The target was a bacterial HpcH/HpaI aldolase/citrate lyase domain-containing protein: MYELKARGSTHVNAVKDLLKSGKTIIGTAGSPHPEVTAVLADAGYDFLLFDTQHSPHYMKDLAPGIQATNGKKAAPFARVDSISSEQILFALDAGARGIIVPMVNTRAEAEYIVESCRYYPAGKRSNGGVRGEWGQGDDYQEYMDTVNRDLVIIPMIETNEAIGNIDDILSVDGIDVALIGPSDYSIELGVTLDYTSAEYEAGLDRLAEAAKRNNVVPGMYFIPPGMDPNWFVAKGFKMFTIPWATAATEGIQNTLNGINRD

The starting design was an 81-residue helical minibinder: GREELIAMLRAIQKGAWRAKKQGYDPEIVSALAELYEAVMELYESGGDPSYEESVEEALAALQEAAENNGRSEDEIDELMS

Predicted starting complex, target first:
């Protein structure tokens, strides 16, 4: 029996509660240094993102980073390198509570990633035993039911093919978020890295509307520097990251600048 | 520092926009976007040296894309200037 009733929560993964309630979900990059990740995991972020596609976080390094979040507020999320059941399984077995999969273009690919993430009968994920990363004891059925219910599954929508197939992708049961990578999305819209163009804004509006009609939350991997996150929130984008290191540096500077040194 | 990384991101954005406008090959435009993402991750980390290799790899890929498409290093540098 899970402890969800004792905490008044419907979901073990608190991000799932936020998705269902329509709240803005704010994460940041996990650190390759587990001791830094442990601090960030209690700093107020809803999730920490461990990226294996474009960063030094290789699959073998995921487990120590994810484990540093155990018992802390932020849920560990992993972005895998490709549409690969093996990479998905490895990230999930390391304890990821959210999976981000790049370059999802078709219904079949969306079905494949959901199938790779979930245990029978909701999918084909291989059973590796109960590890306690979801707060369950040693009851396999309770563990599998919790994972299937509370795992956050996130295809990235980054290509004109994906845009053309958007309803096919987002209507797949188990898809929680439609996530754009602003760089790749801008390229596909023909306005490479021009995040203030009318074409980019129209592309954001089209994605937000498609997500809404499919009961999926639209999000973005990062907020382009110099842009106001609240502008994207007003457009319905409810999941993104905010850099922690620059915020920490500014906070330290503000604190020190307020102290009289005379 | 943070200000240097923001300047790099803006230079890459400008370069990508110019490359697209001037009809540069898609391989070069894509490599600029990959470079932007690598620098963005370095920026988000607060300049953590463990992210520098990814930036170096993206720079090398941009140079290769330029070479594959008959563009000089000076042409690429000018795009971002």
């Amino acid at each position: 029996m899970y402890e969800l009733k004792a905490r008044g929560s419907t979901h073990v993964n608190a991000v799932k509660d936020l998705l269902k309630s329509g709240k803005t979900i704010i994460g940041t990059a996990g650190s390759p240094h587990p001791e830094v990740t442990a601090v960030l995991a209690d700093a107020g972020y809803d999730f920490l993102l461990f990226d294996t596609q474009h960063s030094p976080h290789y699959m073998k390094d995921l487990a120590p980073g994810i484990q540093a979040t155990n018992g802390k507020k932020a849920a560990p999320f992993a972005r895998v390198d490709s549409i690969s059941s093996e990479q998905i399984l490895f990230a999930l077995d390391a304890g990821a509570r959210g999976i981000i999969v790049p370059m999802v273009n078709t219904r079949a690919e969306a079905e494949y990633i959901v199938e790779s993430c979930r245990y029978y009968p909701a999918g084909k994920r291989s059973n590796g035993g109960v590890r306690g990363e979801w707060g369950q004891g040693d009851d396999y059925q309770e563990y599998m039911d919790t994972v299937n219910r509370d795992l956050v599954i996130i295809p990235m929508i980054e290509t004109n093919e994906a845009i053309g197939n958007i309803d096919d992708i987002l209507s797949v049961d188990g898809i929680d978020v439609a996530l754009i990578g602003p760089s790749d999305y801008s390229i596909e819209l023909g306005v490479t890295l021009d995040y203030t163009s009318a074409e980019y804004e129209a592309g954001l509006d089209r994605l937000a509307e498609a997500a809404k009609r499919n009961n999926v939350v639209p999000g973005m991997y990062f907020i382009p520097p110099g842009m106001d996150p609240n502008w994207f929130v007003a457009k319905g984008f409810k999941m993104f990251t905010i850099p922690w290191a620059t915020a920490a540096t500014e906070g330290i500077q503000n604190t020190l600048n307020g102290i009289n040194r005379d | 520092g943070r200000e240097e990384l923001i300047a790099m991101l803006r230079a890459i954005q400008k370069g990508a926009w110019r490359a697209k406008k001037q009809g540069y090959d898609p391989e070069i435009v894509s490599a600029l976007a990959e470079l932007y993402e690598a620098v963005m991750e370095l920026y988000e980390s607060g300049g953590d040296p463990s992210y520098e290799e990814s930036v170096e790899e993206a720079l090398a890929a941009l140079q290769e894309a330029a070479e594959n498409n008959g563009r000089s290093e000076d042409e690429i540098d000018e795009l971002m200037s």

The site combined a largely nonpolar surface, formed by target Leu193, Tyr195, Phe222 and Pro225, with a charged patch around target Asp51, Arg79 and Asp184. The binder's first helix lay along the target loop from Gly190 to Asp194, and its second helix reached both the nonpolar surface and the charged patch. All structures and binding effects described here came from computational prediction, with no laboratory measurement behind them.

The first mutant carried p.Glu37Gln in the binder's second helix. Glu37 had hydrogen-bonded to target His54 and rested on Ser183, close to the like charge of Asp184. Predicted affinity was essentially unchanged, and the starting design remained the current lead. The mutant could not be placed reliably, so the effect of removing that charge stayed uncertain.

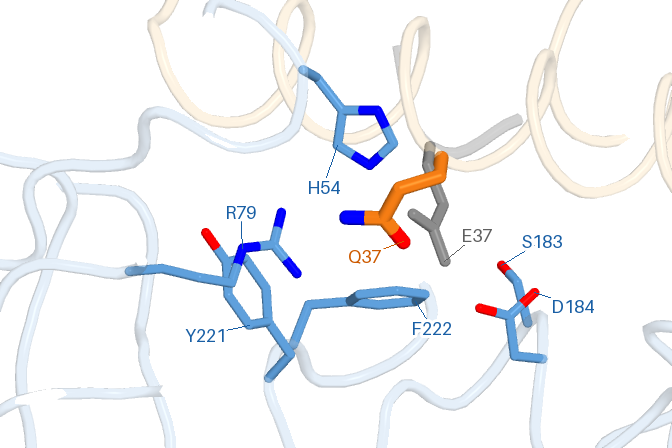
The p.Glu37Gln substitution near target His54, Arg79, Ser183 and Asp184, with the old side chain gray, the new one orange and target residues blue. Here and below, any dashes link polar atoms that lie close in one sampled model; the text goes by what most predictions agree on, which may be fewer bonds.

In p.Arg2Leu + p.Leu9Tyr + p.Gln13Ser, all three changes fell in the first helix. Arg2 had touched target Thr246 and formed a salt bridge with Glu250, Leu9 had grazed Pro225, and Gln13 had lain against Leu193, hydrogen-bonding to its backbone. The mutant underperformed in silico and gave no dependable pose. Losing the polar anchors was a plausible cause, although no substitution could be singled out.

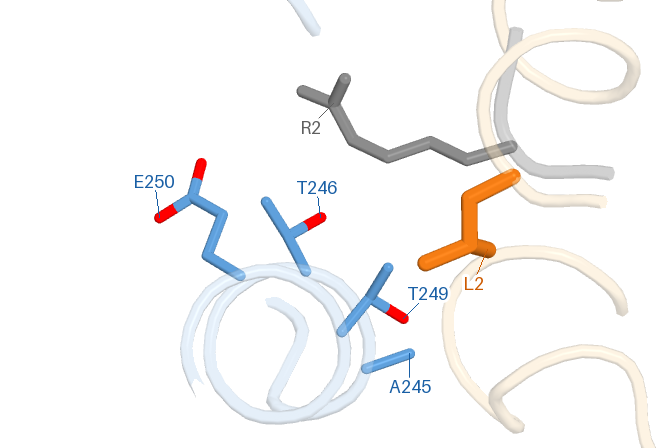
The p.Arg2Leu substitution beside target Thr246, Thr249 and Glu250.

The mutant p.Ala16Trp + p.Met40Leu + p.Ser54Tyr altered each helix. Ala16 had sat against target Leu193 and Met40 against Phe222 and Pro225, while binder Ser54 had only skimmed target His54, Ser55 and Pro56. The combination was predicted to weaken binding, and its placement was uncertain. Tryptophan may have crowded the loop, or branched leucine may have fitted less well than flexible methionine.

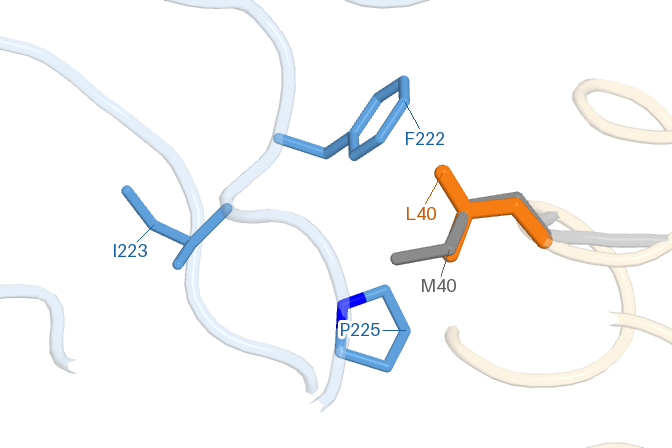
The p.Met40Leu substitution, laid onto the earlier design's pose, with target Phe222, Ile223 and Pro225.

With p.Tyr51Phe, the third helix lost a hydroxyl. Binder Tyr51 had contacted target Pro56 and hydrogen-bonded to His57. The mutant was predicted to bind about as well as the current lead and was not kept. Phenylalanine retained target Pro56 and added Pro32, suggesting that the hydrogen bond was dispensable or offset by nonpolar contact.

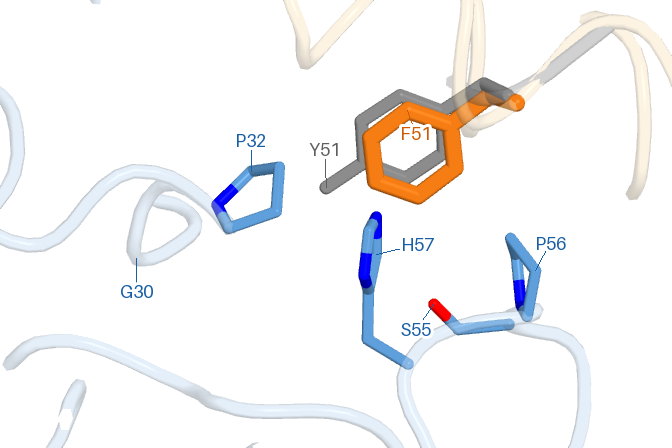
The p.Tyr51Phe substitution among target Pro32, Pro56 and His57.

Next came p.Gln13Glu + p.Trp17Lys + p.Arg18Glu in the first helix. Gln13 had held the backbone of target Leu193, Trp17 had leaned on Asp194, and Arg18 had made no lasting contact. Predicted affinity held level, leaving the current lead in place. Glu13 only brushed target Leu193, Lys17 still met Asp194, and Glu18 stayed clear. Glutamate cannot donate a hydrogen bond as glutamine can, but lysine beside an aspartate may have compensated.

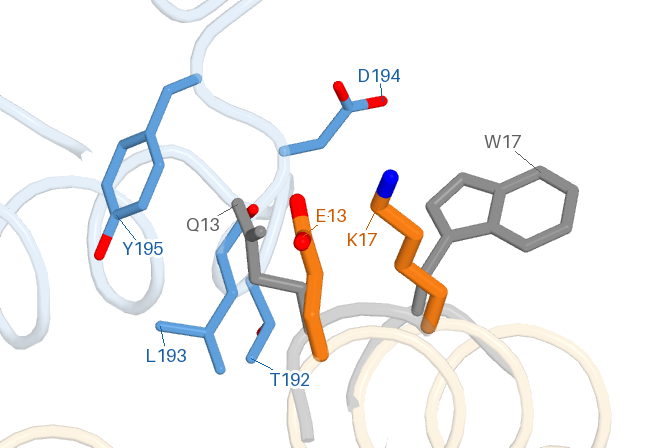
The p.Trp17Lys and p.Gln13Glu substitutions along target Leu193, Asp194 and Tyr195.

The substitution p.Tyr36Leu replaced a second-helix ring nestled among target Leu193, Tyr195 and Phe222. This mutant was predicted to bind worse, and no trustworthy complex emerged. Leucine was probably too small to span those side chains, implying that hydrophobicity alone was not enough here.

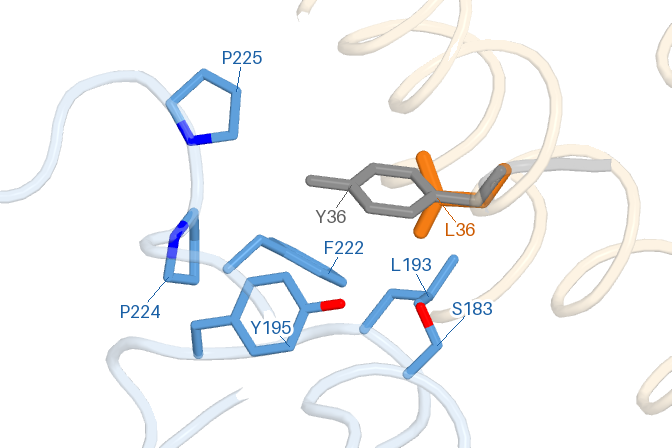
The p.Tyr36Leu substitution, laid onto the earlier design's pose, with target Leu193, Tyr195 and Phe222.

Farther along that helix, p.Glu41Lys reversed a charge. Glu41 had touched target His54 and paired with Arg79, but also lay near Asp51. Predicted affinity rose, and this mutant became the current lead. Lys41 formed a salt bridge with target Asp51 and a hydrogen bond to the Gln53 backbone, while binder Tyr43 gained a hydrogen bond to target Thr246. These gains apparently outweighed the new proximity to positively charged target Arg79.

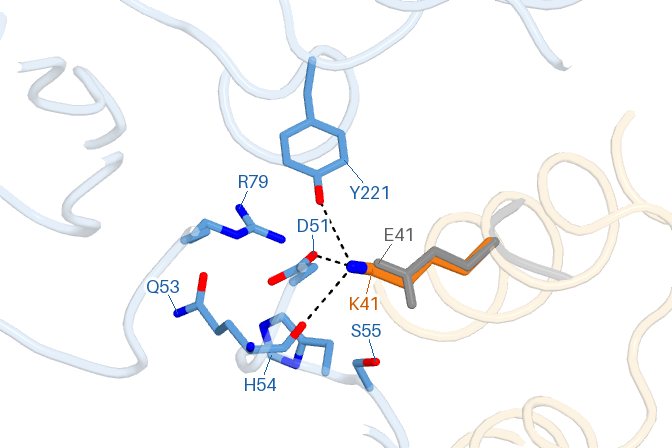
The p.Glu41Lys substitution near target Asp51, Gln53, His54 and Arg79.

The mutant p.Leu9Gly + p.Glu34Leu + p.Met40Trp touched the first two helices. Leu9 had just reached target Pro225, Glu34 had sat near the like charge of Asp184, and Met40 had covered Phe222 and Pro225. Predicted affinity fell sharply, with no credible pose. Glycine may have loosened the first helix and tryptophan may have overfilled the methionine's space, masking any relief from removing the acid.

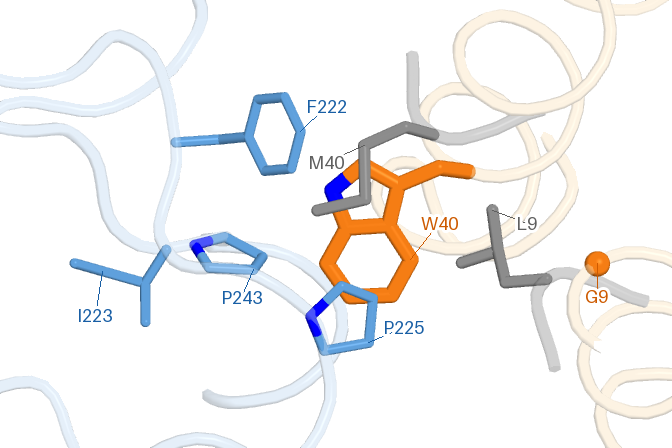
The p.Met40Trp and p.Leu9Gly substitutions near target Phe222, Pro225 and Pro243.

In the loop after the second helix, p.Gly46Tyr put a ring where glycine had scarcely met target Ala245. The substitution was predicted to diminish binding. Tyr46 did reach target Thr246 and Thr249, but binder Tyr36 lost target Phe222, and binder Lys41 and Tyr43 lost their hydrogen bonds to the target. The added bulk seemingly nudged the second helix away from more useful contacts.

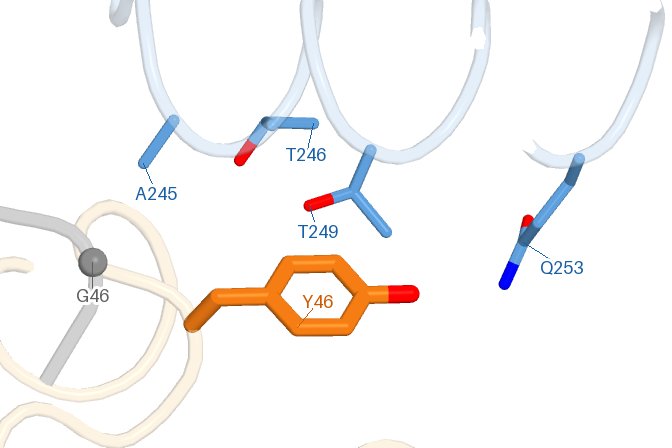
The p.Gly46Tyr substitution beside target Ala245, Thr246 and Thr249.

Then came p.Leu9Phe + p.Glu37Lys + p.Ser50Leu. Leu9 had grazed target Pro225, Glu37 had by now paired with Arg79 while remaining near Asp184, and Ser50 had skimmed Pro32 and Pro56. The mutant outperformed the current lead in silico and replaced it. Phe9 settled onto target Pro225, Lys37 touched Ser183 and formed a salt bridge with Asp184, and Leu50 only brushed Pro56. Binder Glu34 no longer sat near target Asp184, although binder Ala16 lost target Leu193 and binder Lys41 lost its backbone hydrogen bond to the target. Better charge matching and ring-on-proline packing were both plausible contributors, but neither was tested alone.

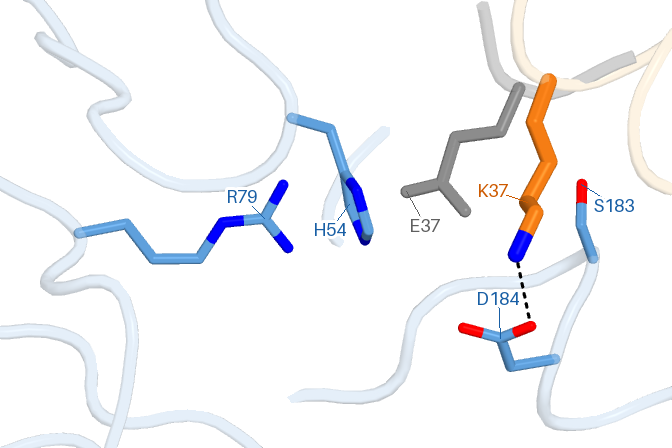
The p.Glu37Lys substitution near target Arg79, Ser183 and Asp184.

The mutant p.Trp17Arg + p.Lys20Arg + p.Val29Ile changed residues facing the target loop. Trp17 had lain on target Leu193 and Asp194, hydrogen-bonding to the Leu193 backbone; Lys20 had bonded to the Gly190 backbone, and Val29 had touched Thr192. Together they were predicted to strengthen binding, and all were carried forward. Arg20 contacted target Val191 and formed a salt bridge with Asp194, which Arg17 just reached, while Ile29 kept Thr192. Binder Glu44 gained target Pro243, and binder Lys41 drew away from target Asp51 and Arg79. Positive charge around target Asp194 probably helped, though the credit belonged to the set.

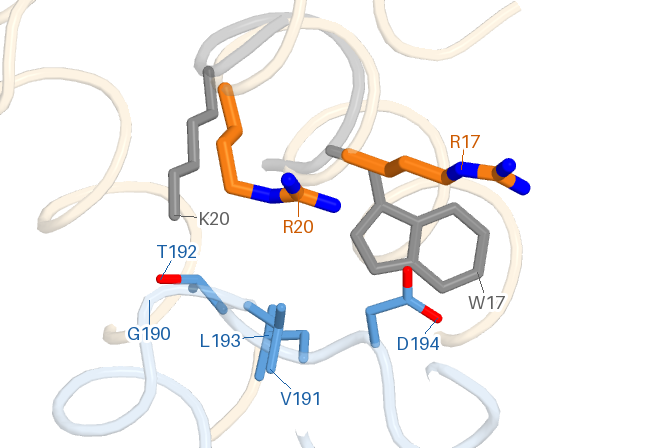
The p.Lys20Arg and p.Trp17Arg substitutions along target Gly190 to Asp194.

The substitution p.Asp48Ser lay in the loop before the third helix. Asp48 had originally hydrogen-bonded to target His33 but had no steady partner in the current lead. The change was predicted to boost binding and was adopted. Ser48 also stayed clear of the target, while binder Tyr36 gained a hydrogen bond to target Tyr195. Local contacts did not explain the improvement.

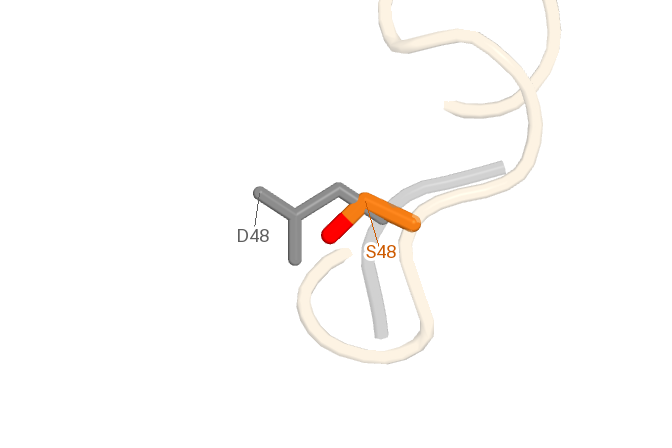
The p.Asp48Ser substitution, with no target residue close enough to be drawn.

In the third helix, p.Glu67Arg reversed the charge of a residue with no persistent target contact. Predicted affinity hardly moved, and the current lead stood. Arg67 found no partner either, suggesting that charge mattered little away from the interface.

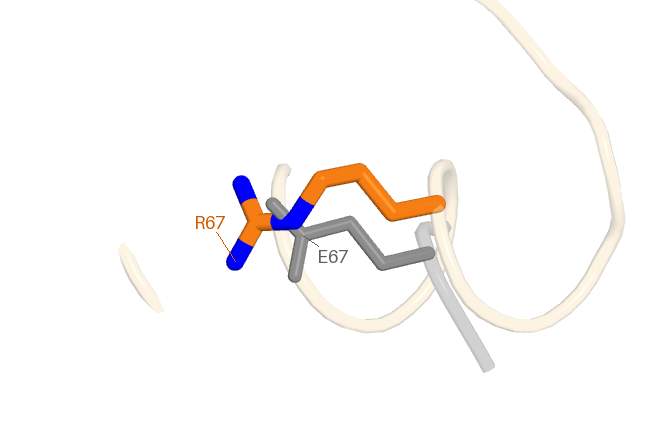
The p.Glu67Arg substitution, with no target residue near enough to show.

For p.Gln13Trp + p.Ser45Tyr + p.Gly46Ser, the starting points were Gln13, resting on target Leu193 and Tyr195 and bonded to the Leu193 backbone; Ser45, grazing Ala245; and Gly46, whose backbone hydrogen-bonded to Thr249. The mutant was predicted to bind far worse and could not be positioned with confidence. Each substitution added bulk close to the target, so crowding was a reasonable but unconfirmed explanation.

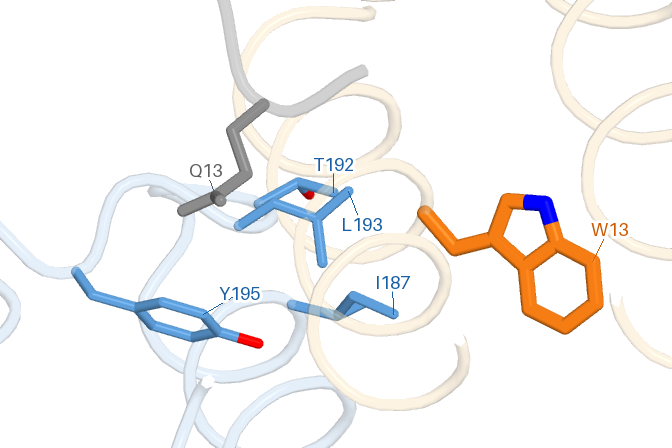
The p.Gln13Trp substitution, laid onto the earlier design's pose, with target Thr192, Leu193 and Tyr195.

The mutant p.Phe9Ala + p.Arg17Tyr + p.Glu44Lys changed residues that had rested on target Pro225, Asp194 and Pro243, respectively. It underperformed heavily in silico. Ala9 lost contact, Tyr17 barely reached target Asp194, and Lys44 moved onto Phe222. Binder Tyr36 lost target Phe222, binder Tyr43 lost target Pro225, and binder Arg2 no longer packed against target Glu250. New contacts with target Ser183, Ile187 and Thr246 apparently could not offset the disrupted nonpolar core.

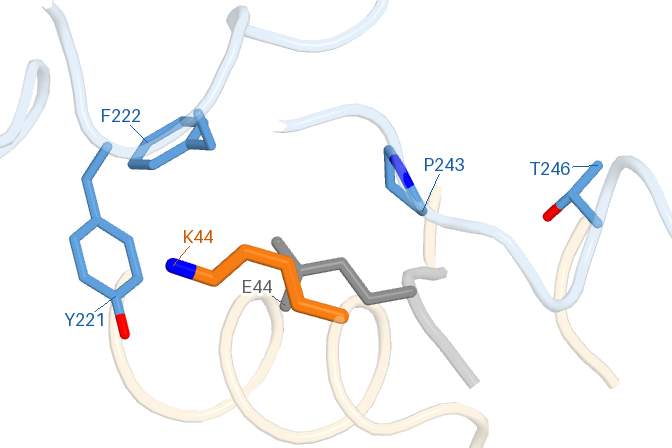
The p.Glu44Lys substitution near target Phe222, Pro243 and Thr246.

The best design was therefore the lead established by p.Asp48Ser, carrying p.Leu9Phe + p.Trp17Arg + p.Lys20Arg + p.Val29Ile + p.Glu37Lys + p.Glu41Lys + p.Asp48Ser + p.Ser50Leu. It was predicted to bind far better than the start, with a confidently modelled interface: GREELIAMFRAIQKGARRARKQGYDPEIISALAELYKAVMKLYESGGSPLYEESVEEALAALQEAAENNGRSEDEIDELMS

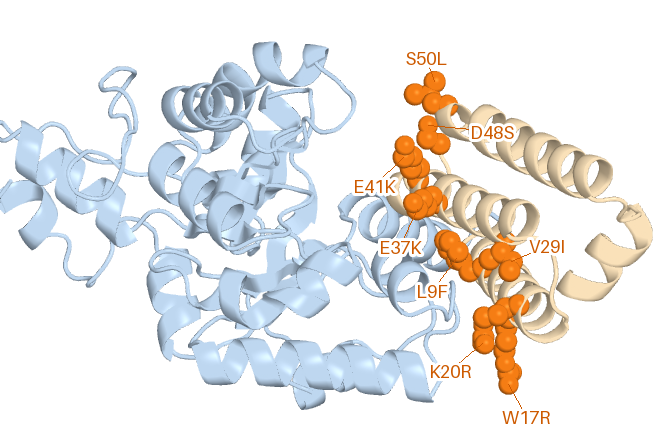
The whole final complex, with the target pale blue, the binder pale orange and side chains that differ from the start as orange spheres.

Overall, the predictions favored a snug nonpolar core: an aromatic ring at binder position 36 against target Leu193, Tyr195 and Phe222, with binder Ile6, Phe9, Met40 and Tyr43 gathered around target Pro225. Around it they favored positive side chains facing target acids, with binder Arg2 at Glu250, Lys37 at Asp184, and Arg17 and Arg20 at Asp194. Lysine at binder position 41 helped on its own, although its salt bridge did not persist. Binder Gln13 supplied a hydrogen bond to the target loop's backbone, and Gly46 allowed a close approach to target Thr249.

The clearest things to avoid were leucine at binder position 36 and a bulky ring at 46. Tryptophan at 13, 16 or 40 and very small residues at 9 were also disfavored in the predictions, but only in combination with other substitutions.